An arginine in a surface loop marks this site on the target, the EKC/KEOPS complex subunit CGI121 from Malassezia, and lies just beyond a helix lined with nonpolar side chains. The binder is a 69-residue minibinder with two helices. All structures and outcomes described here come from computation, and none has been measured.

Target sequence: METVCLPDAFPRAYRCVYMAQFEGVRNGGELRDALIRASKADDDAERRRVDFAFVDARLVQSRQQLMTAIVQAIVGAMRRDPKRPDAEVGLKTPSIHSDLLWTLHSNNNIAEALRRFGVSRTTRTLILVRVAPPLDAGELVQHMTQLVDGTLQTRGLSLPSPALATQIPRKSMPSSVLWSHPST

Starting design: DFFGGLSPEEREEMLEELEAEMEDLDLKILAWKAMFKDNMEEAEEQLRAYRLEREAFEELYEELKKRNQ

Predicted starting complex, target first:
């Protein structure tokens, strides 16, 4: 399991990122069903049991793609939404972990993001991401291994790096083409 | 002049949005450095991209701010 803790500029709620990869996963369908039940549950215990981003690794093209999505979800959550008064955080979905899946897809459709990047019956390689206050790493690993029927990778994430020759600086074209009035 | 058609209220809203985008990019740079602390060579392309984007927003901010004066 990989652990990264962010600087004090970040709220304690988002202070640490825990990432684990499982291979040979056999219960992807059960995990998807548990997530659906937790989204409808009145009981916080059911939500806490599956409070992770469950990412199907087949559709993750690179380590950088995943890390970009995690960073965007956390920074986005820190930005208050003026259309949601009294919101404690700037989440677009009910949790930081569903916001992470939403940012992986790069569009405004959480159902499609979950369909493409979320865990499914056919998932064999699964990445769990937990954004949280500092946690006991041993207890978290025990929780993950009780939840996922598969083999935890001891080396952390095994994702490809981007192709060496395809990295080009973003063009600066800010004025007439890229900037427009926000729509509701 | 692309910005000349904005009302004073629209210009102020755009200035606030540009400030928020730059603050978001500053936080992304800090988080990204933490995420790749042990492999900064792998991180450099994305850091360069964040810095370029921040510079572009800063240029827009300064241009729009001149028109408010």
């Amino acid at each position: 399991m990989e652990t990264v803790c962010l600087p004090d500029a970040f709220p304690r709620a988002y202070r640490c990122v825990y990432m684990a990869q499982f291979e040979g996963v056999r219960n992807g369908g059960e995990l998807r069903d548990a997530l659906i039940r937790a989204s409808k549950a009145d009981d916080d215990a059911e939500r806490r049991r599956v409070d992770f981003a469950f990412v199907d690794a087949r559709l993750v093209q690179s380590r950088q793609q995943l890390m970009t999505a995690i960073v965007q979800a956390i920074v986005g959550a820190m930005r208050r939404d003026p259309k949601r008064p009294d919101a404690e955080v700037g989440l677009k979905t009910p949790s930081i972990h569903s916001d992470l899946l939403w940012t992986l897809h790069s569009n405004n459709n959480i159902a499609e993001a979950l369909r493409r990047f979320g865990v499914s019956r056919t998932t064999r390689t699964l990445i769990l991401v937990r954004v949280a206050p500092p946690l006991d790493a041993g207890e978290l690993v025990q929780h993950m291994t009780q939840l996922v029927d598969g083999t935890l990778q001891t080396r952390g994430l095994s994702l490809p790096s981007p192709a060496l020759a395809t990295q080009i600086p973003r063009k600066s074209m800010p004025s007439s083409v890229l900037w427009s009035h926000p729509s509701t | 002049d692309f910005f000349g058609g904005l009302s004073p209220e629209e210009r102020e809203e755009m200035l606030e949005e540009l400030e928020a985008e730059m603050e978001d990019l500053d936080l992304k740079i800090l988080a990204w450095k933490a995420m790749f602390k042990d492999n900064m060579e792998e991180a450099e392309e994305q850091l360069r991209a964040y810095r370029l984007e921040r510079e572009a927003f800063e240029e827009l901010y300064e241009e729009l701010k001149k028109r408010n004066q």

At the outset, the binder's first helix forms salt bridges to target Arg79 through Glu17, Glu21 and Asp24. Further along, its Leu27, Lys28, Ala31, Trp32, Met35 and Phe36 cover a patch built around target Phe10, Met67, Val71 and Val75. This design is the current lead until a variant improves on it.

Trial 1 combines E10D in the first helix with E45R in the second, and predicted binding is weaker. The original glutamates only graze target His181 and Gln167, respectively. The variant has no reliable pose, and such marginal contacts do not explain the decline.

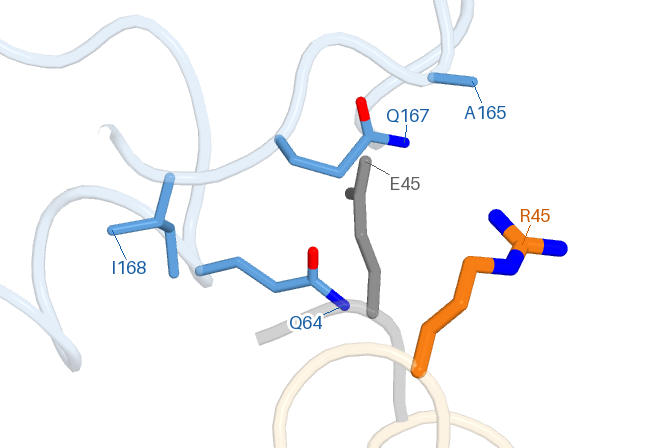
E45R beside target Gln64, Ala165, Gln167 and Ile168, with the old side chain gray, the new one orange and the target's residues blue. Only one of the repeated predictions is pictured each time, with dashes for its possible hydrogen bonds; the discussion ignores those that don't recur across predictions.

In trial 2, A31T and M35Q make the design far less likely to bind, by the model. Binder Ala31 rests on target Phe10 and Val71, and Met35 on target Met67, Ile70 and Val71. No dependable pose remains, plausibly because both replacements bring polar groups into a hydrophobic patch.

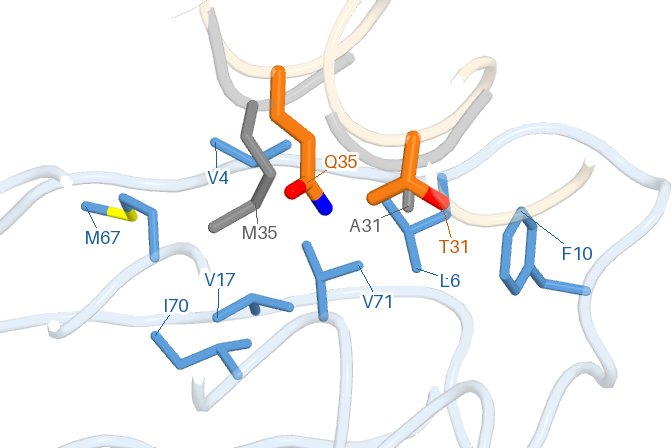
A31T and M35Q, laid onto the earlier pose, near target Phe10, Met67, Ile70 and Val71.

Trial 3, E53K, leaves predicted binding essentially unchanged. The pose shifts, but neither glutamate nor lysine at this second-helix position keeps a steady hold on the target, which may be why the charge reversal is tolerated. The lead stays.

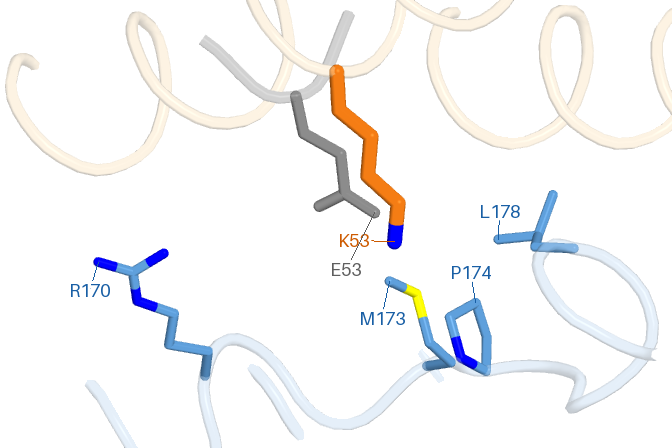
E53K near target Arg170, Met173, Pro174 and Leu178.

With L30P, trial 4 is expected to give a much weaker binder. The leucine merely brushes target Pro7, Ala9 and Phe10, yet the variant cannot be placed with confidence. Proline lacks a backbone hydrogen-bond donor and probably distorts the helix that carries the main contacts.

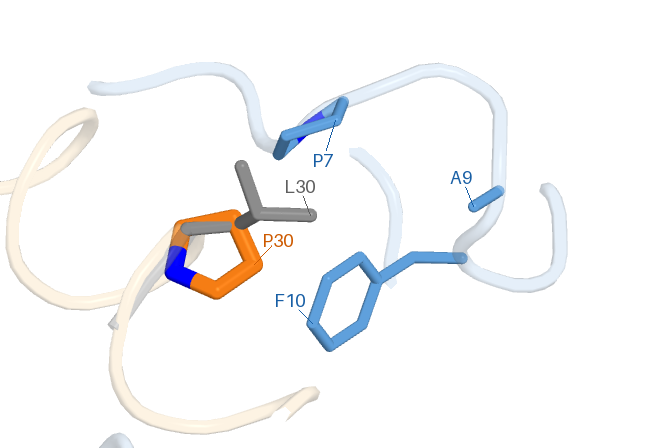
L30P beside target Pro7, Ala9 and Phe10.

Trial 5 pairs A20Y with E45D, and predicted binding is about the same. Where alanine scarcely reaches target Arg79, the first-helix tyrosine makes a backbone hydrogen bond with it and lies against target Arg79, Arg80 and Pro82. Binder Asp45 has no steady contact. As the pose shifts, binder Glu23 gains a salt bridge to Arg79 while Glu17 and Glu21 lose theirs. Gains and losses seem to cancel, and the pair is not kept.

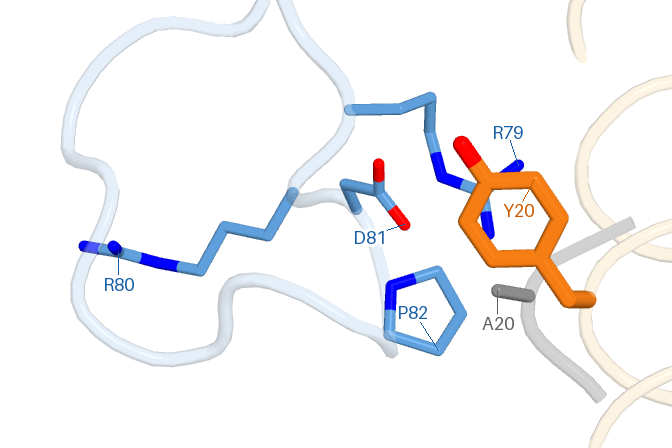
A20Y beside target Arg79, Arg80 and Pro82.

For E10K with L27E, in trial 6, predicted binding is far weaker, with no credible pose. Binder Glu10 is peripheral, but Leu27 nestles against target Phe10, Val75 and Met78. The cost of burying a carboxylate there is the likelier cause, although the replacements are not tested separately.

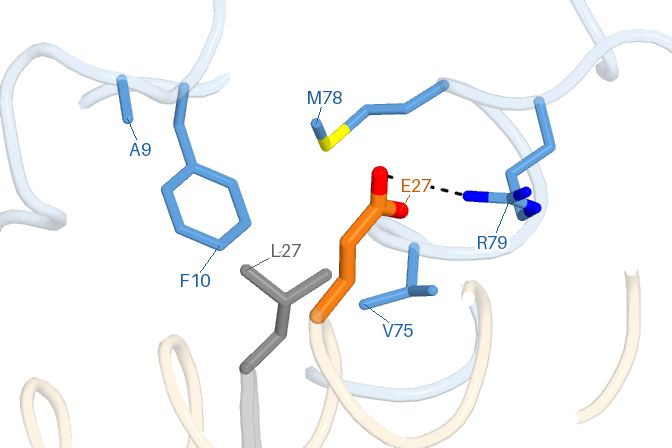
L27E among target Phe10, Val75, Met78 and Arg79.

Trial 7 introduces F2Y in the N-terminal loop and L60M in the second helix, and the design is about as likely to bind as before, by the model. Neither position engages the target steadily, before or after, and the lead is retained.

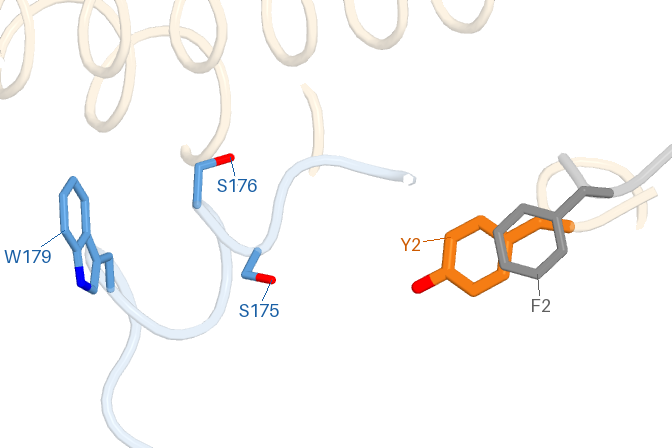
F2Y near target Ser175, Ser176 and Trp179.

Trial 8 makes D24Q and A49V, and the result is expected to be a stronger binder. Binder Gln24 gives up the aspartate's salt bridge to target Arg79, but packs against Arg79 and Val75 and hydrogen-bonds to the Val75 backbone. Its amide can donate to a carbonyl, as a carboxylate cannot. In the second helix, Val49 reaches target Ile168, where alanine had no steady partner. Either may contribute, and both pass into the current lead.

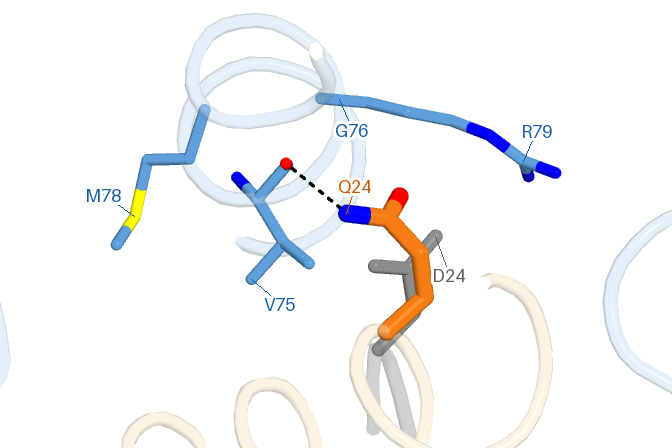
D24Q beside target Val75, Gly76, Met78 and Arg79.

Trial 9 applies A20Y alone to this lead, and predicted binding weakens. The tyrosine again lies on target Arg79, but binder Gln24 loses its hydrogen bond to target Val75. The ring appears to displace existing interactions around the arginine, as in trial 5, and is dropped.

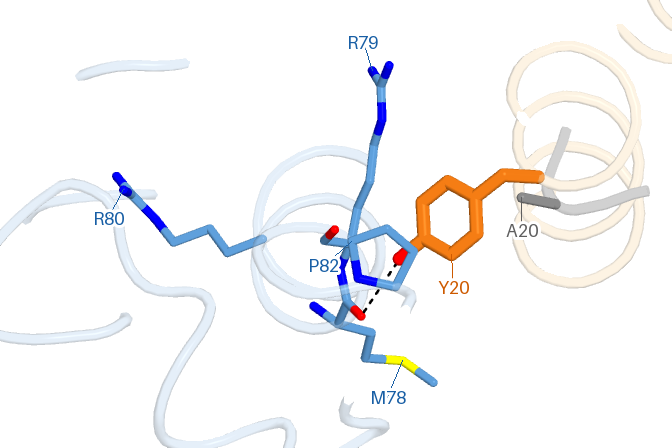
A20Y near target Met78, Arg79, Arg80 and Pro82.

In trial 10, Y50R and L52V, both in the second helix, yield a design far less likely to bind, by the model. Binder Tyr50 only skims target Thr68 and Val71, and Leu52 has no steady contact. These contacts do not account for the lack of a reliable pose, though the binder's own packing may suffer.

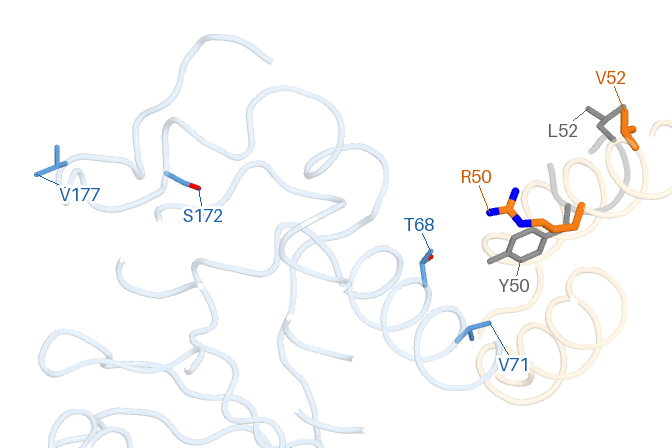
Y50R and L52V with target Thr68, Val71, Ser172 and Val177.

Trial 11 tests K28D with E42L, and predicted binding falls sharply. Binder Lys28 lies across target Val71 and Val75, while Glu42 in the second helix hardly meets target Arg63 and Ser161. The variant has no trustworthy pose. A short, charged aspartate is probably a poor substitute for the lysine's hydrocarbon stem, but E42L may share responsibility.

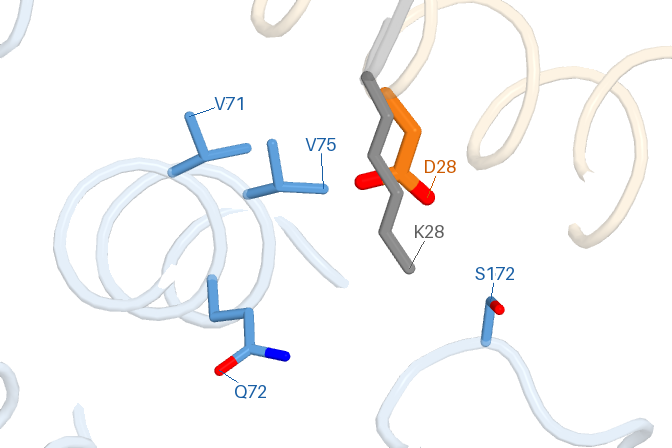
K28D beside target Val71, Gln72 and Val75.

M35Q returns in trial 12, now with E42K, and a much weaker binder is expected. In the current lead, Met35 contacts target Val4, Met67 and Ile70, and the variant again lacks a dependable pose. Two such results with different partners suggest that position 35 needs a nonpolar side chain, though neither isolates it.

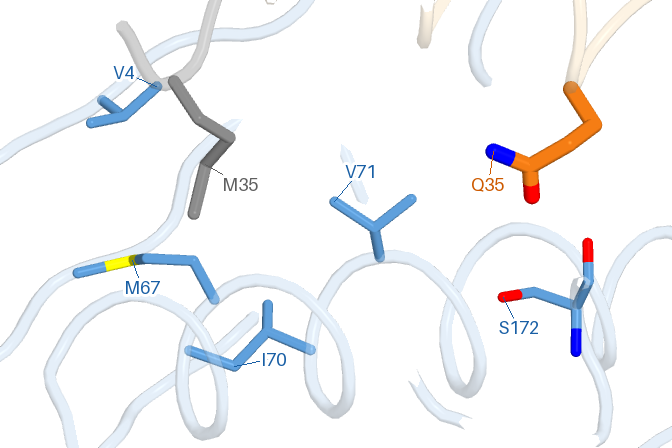
M35Q, laid onto the earlier pose, near target Val4, Met67, Ile70 and Val71.

Trial 13, W32Q, makes the design more likely to bind, by the model. The tryptophan spreads over target Gln64, Met67, Thr68 and Val71, whereas the glutamine forms a hydrogen bond to Thr68. Binder Met35 also gains contacts with target Leu6, Val17 and Val71, so removing the bulky ring may let the helix settle more closely. This variant becomes the current lead.

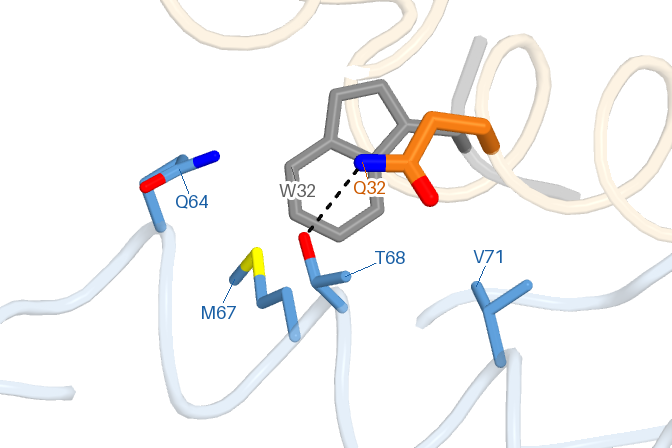
W32Q beside target Gln64, Met67, Thr68 and Val71.

Trial 14 makes the single replacement K28L, and predicted binding is far stronger. Leucine keeps the lysine's contacts with target Val71 and Val75 and adds target Gln72 and Arg170. Binder Glu21 gains a salt bridge to Arg170, Leu25 packs against that arginine, and Met14 reaches target Val177. Leucine probably fits the valines better, and removing a positive charge may let Arg170 approach. K28L is carried forward.

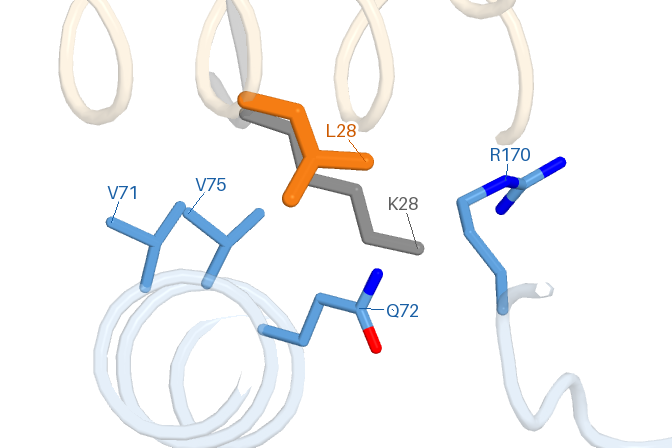
K28L among target Val71, Gln72, Val75 and Arg170.

Combining Q32N and E53F in trial 15 gives what is expected to be a weaker binder. The shorter asparagine loses the hydrogen bond to target Thr68 and only grazes target Val71. Binder Glu53, which in this lead forms a salt bridge with target Arg170, becomes a ring resting on target Ser172 and Pro174. Binder Glu21 and Leu25 also lose Arg170, and new hydrogen bonds from binder Gln46 to target Gln64 and Thr68 apparently do not compensate.

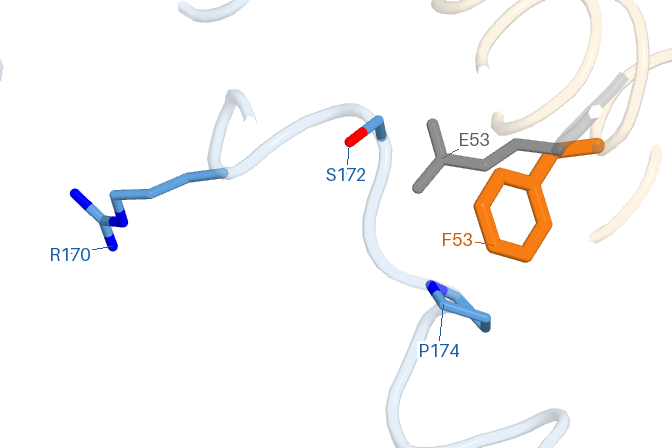
E53F beside target Arg170, Ser172 and Pro174.

Trial 16, F2W, makes no appreciable difference to predicted binding. In the current lead, Phe2 lies on target His181 and Thr184, while the tryptophan finds no steady partner. Binder Glu17 and Phe57 pick up target Trp179, perhaps offsetting the loss, and the lead stands.

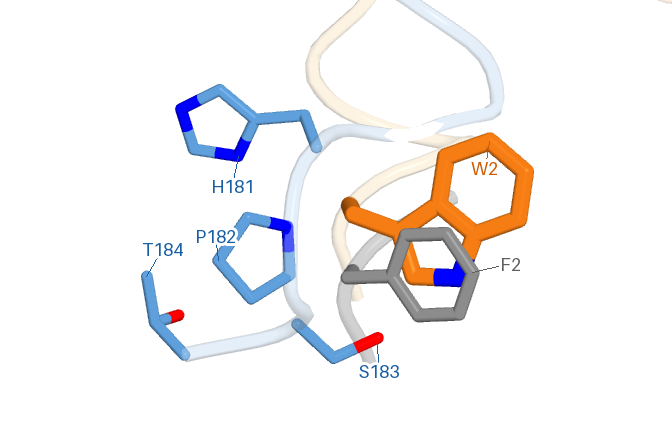
F2W near target His181, Pro182 and Thr184.

In trial 17, L28M and F36I leave the design much less likely to bind, by the model. Methionine retains target Val71, Gln72 and Val75 but not Arg170, and isoleucine loses the phenylalanine's contacts with target Gln64 and Met67. The pose shifts, the hydrogen bond from binder Gln24 disappears, and binder Asp38 comes close to the like-charged target Glu2. Both replacements are hydrophobic, so shape seems to matter, though their effects cannot be separated.

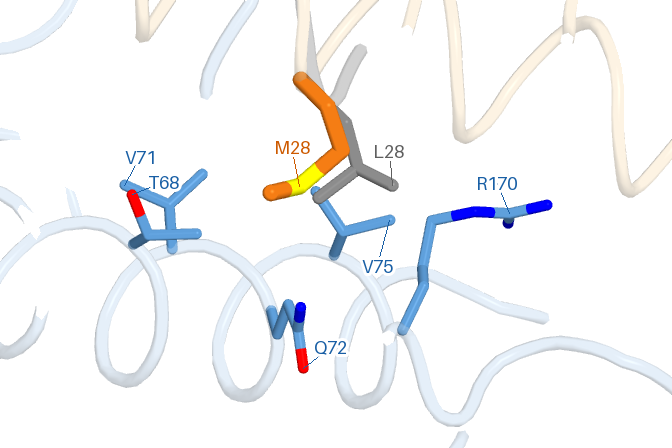
L28M beside target Val71, Gln72, Val75 and Arg170.

The best design overall is that of trial 14, carrying D24Q, K28L, W32Q and A49V. Its modelled interface is confident, and its predicted binding is far stronger than that of the starting design.

Final design: DFFGGLSPEEREEMLEELEAEMEQLDLLILAQKAMFKDNMEEAEEQLRVYRLEREAFEELYEELKKRNQ

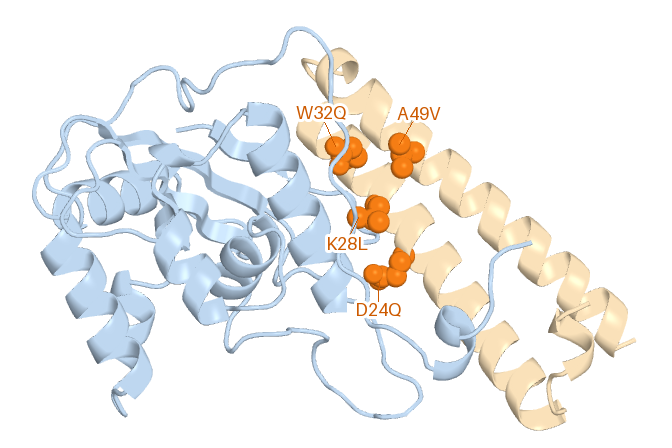
The final complex, with the target pale blue, the binder pale orange and the side chains that differ from the start as orange spheres.

For this target, the predictions favor an unbroken helix presenting a nonpolar face to target Phe10, Met67, Ile70, Val71, Val75 and Met78. Binder Leu27, Leu28, a small Ala31, Met35 and Phe36 supply that face, with leucine at 28 giving the largest gain from a single replacement. At its borders they favor glutamines, at 24 to reach the backbone of target Val75 and at 32 to reach target Thr68. Acidic side chains suit the surrounding arginines: binder Glu21 pairs with target Arg79 and Arg170, Glu53 with Arg170, and Glu42 with Arg63. Binder position 2 tolerates other aromatic residues. The predictions count against proline within the first helix and bulky rings at 20 or 32 and, less certainly because the evidence comes from paired replacements, against polar or charged side chains at 27, 31 and 35 and aspartate at 28.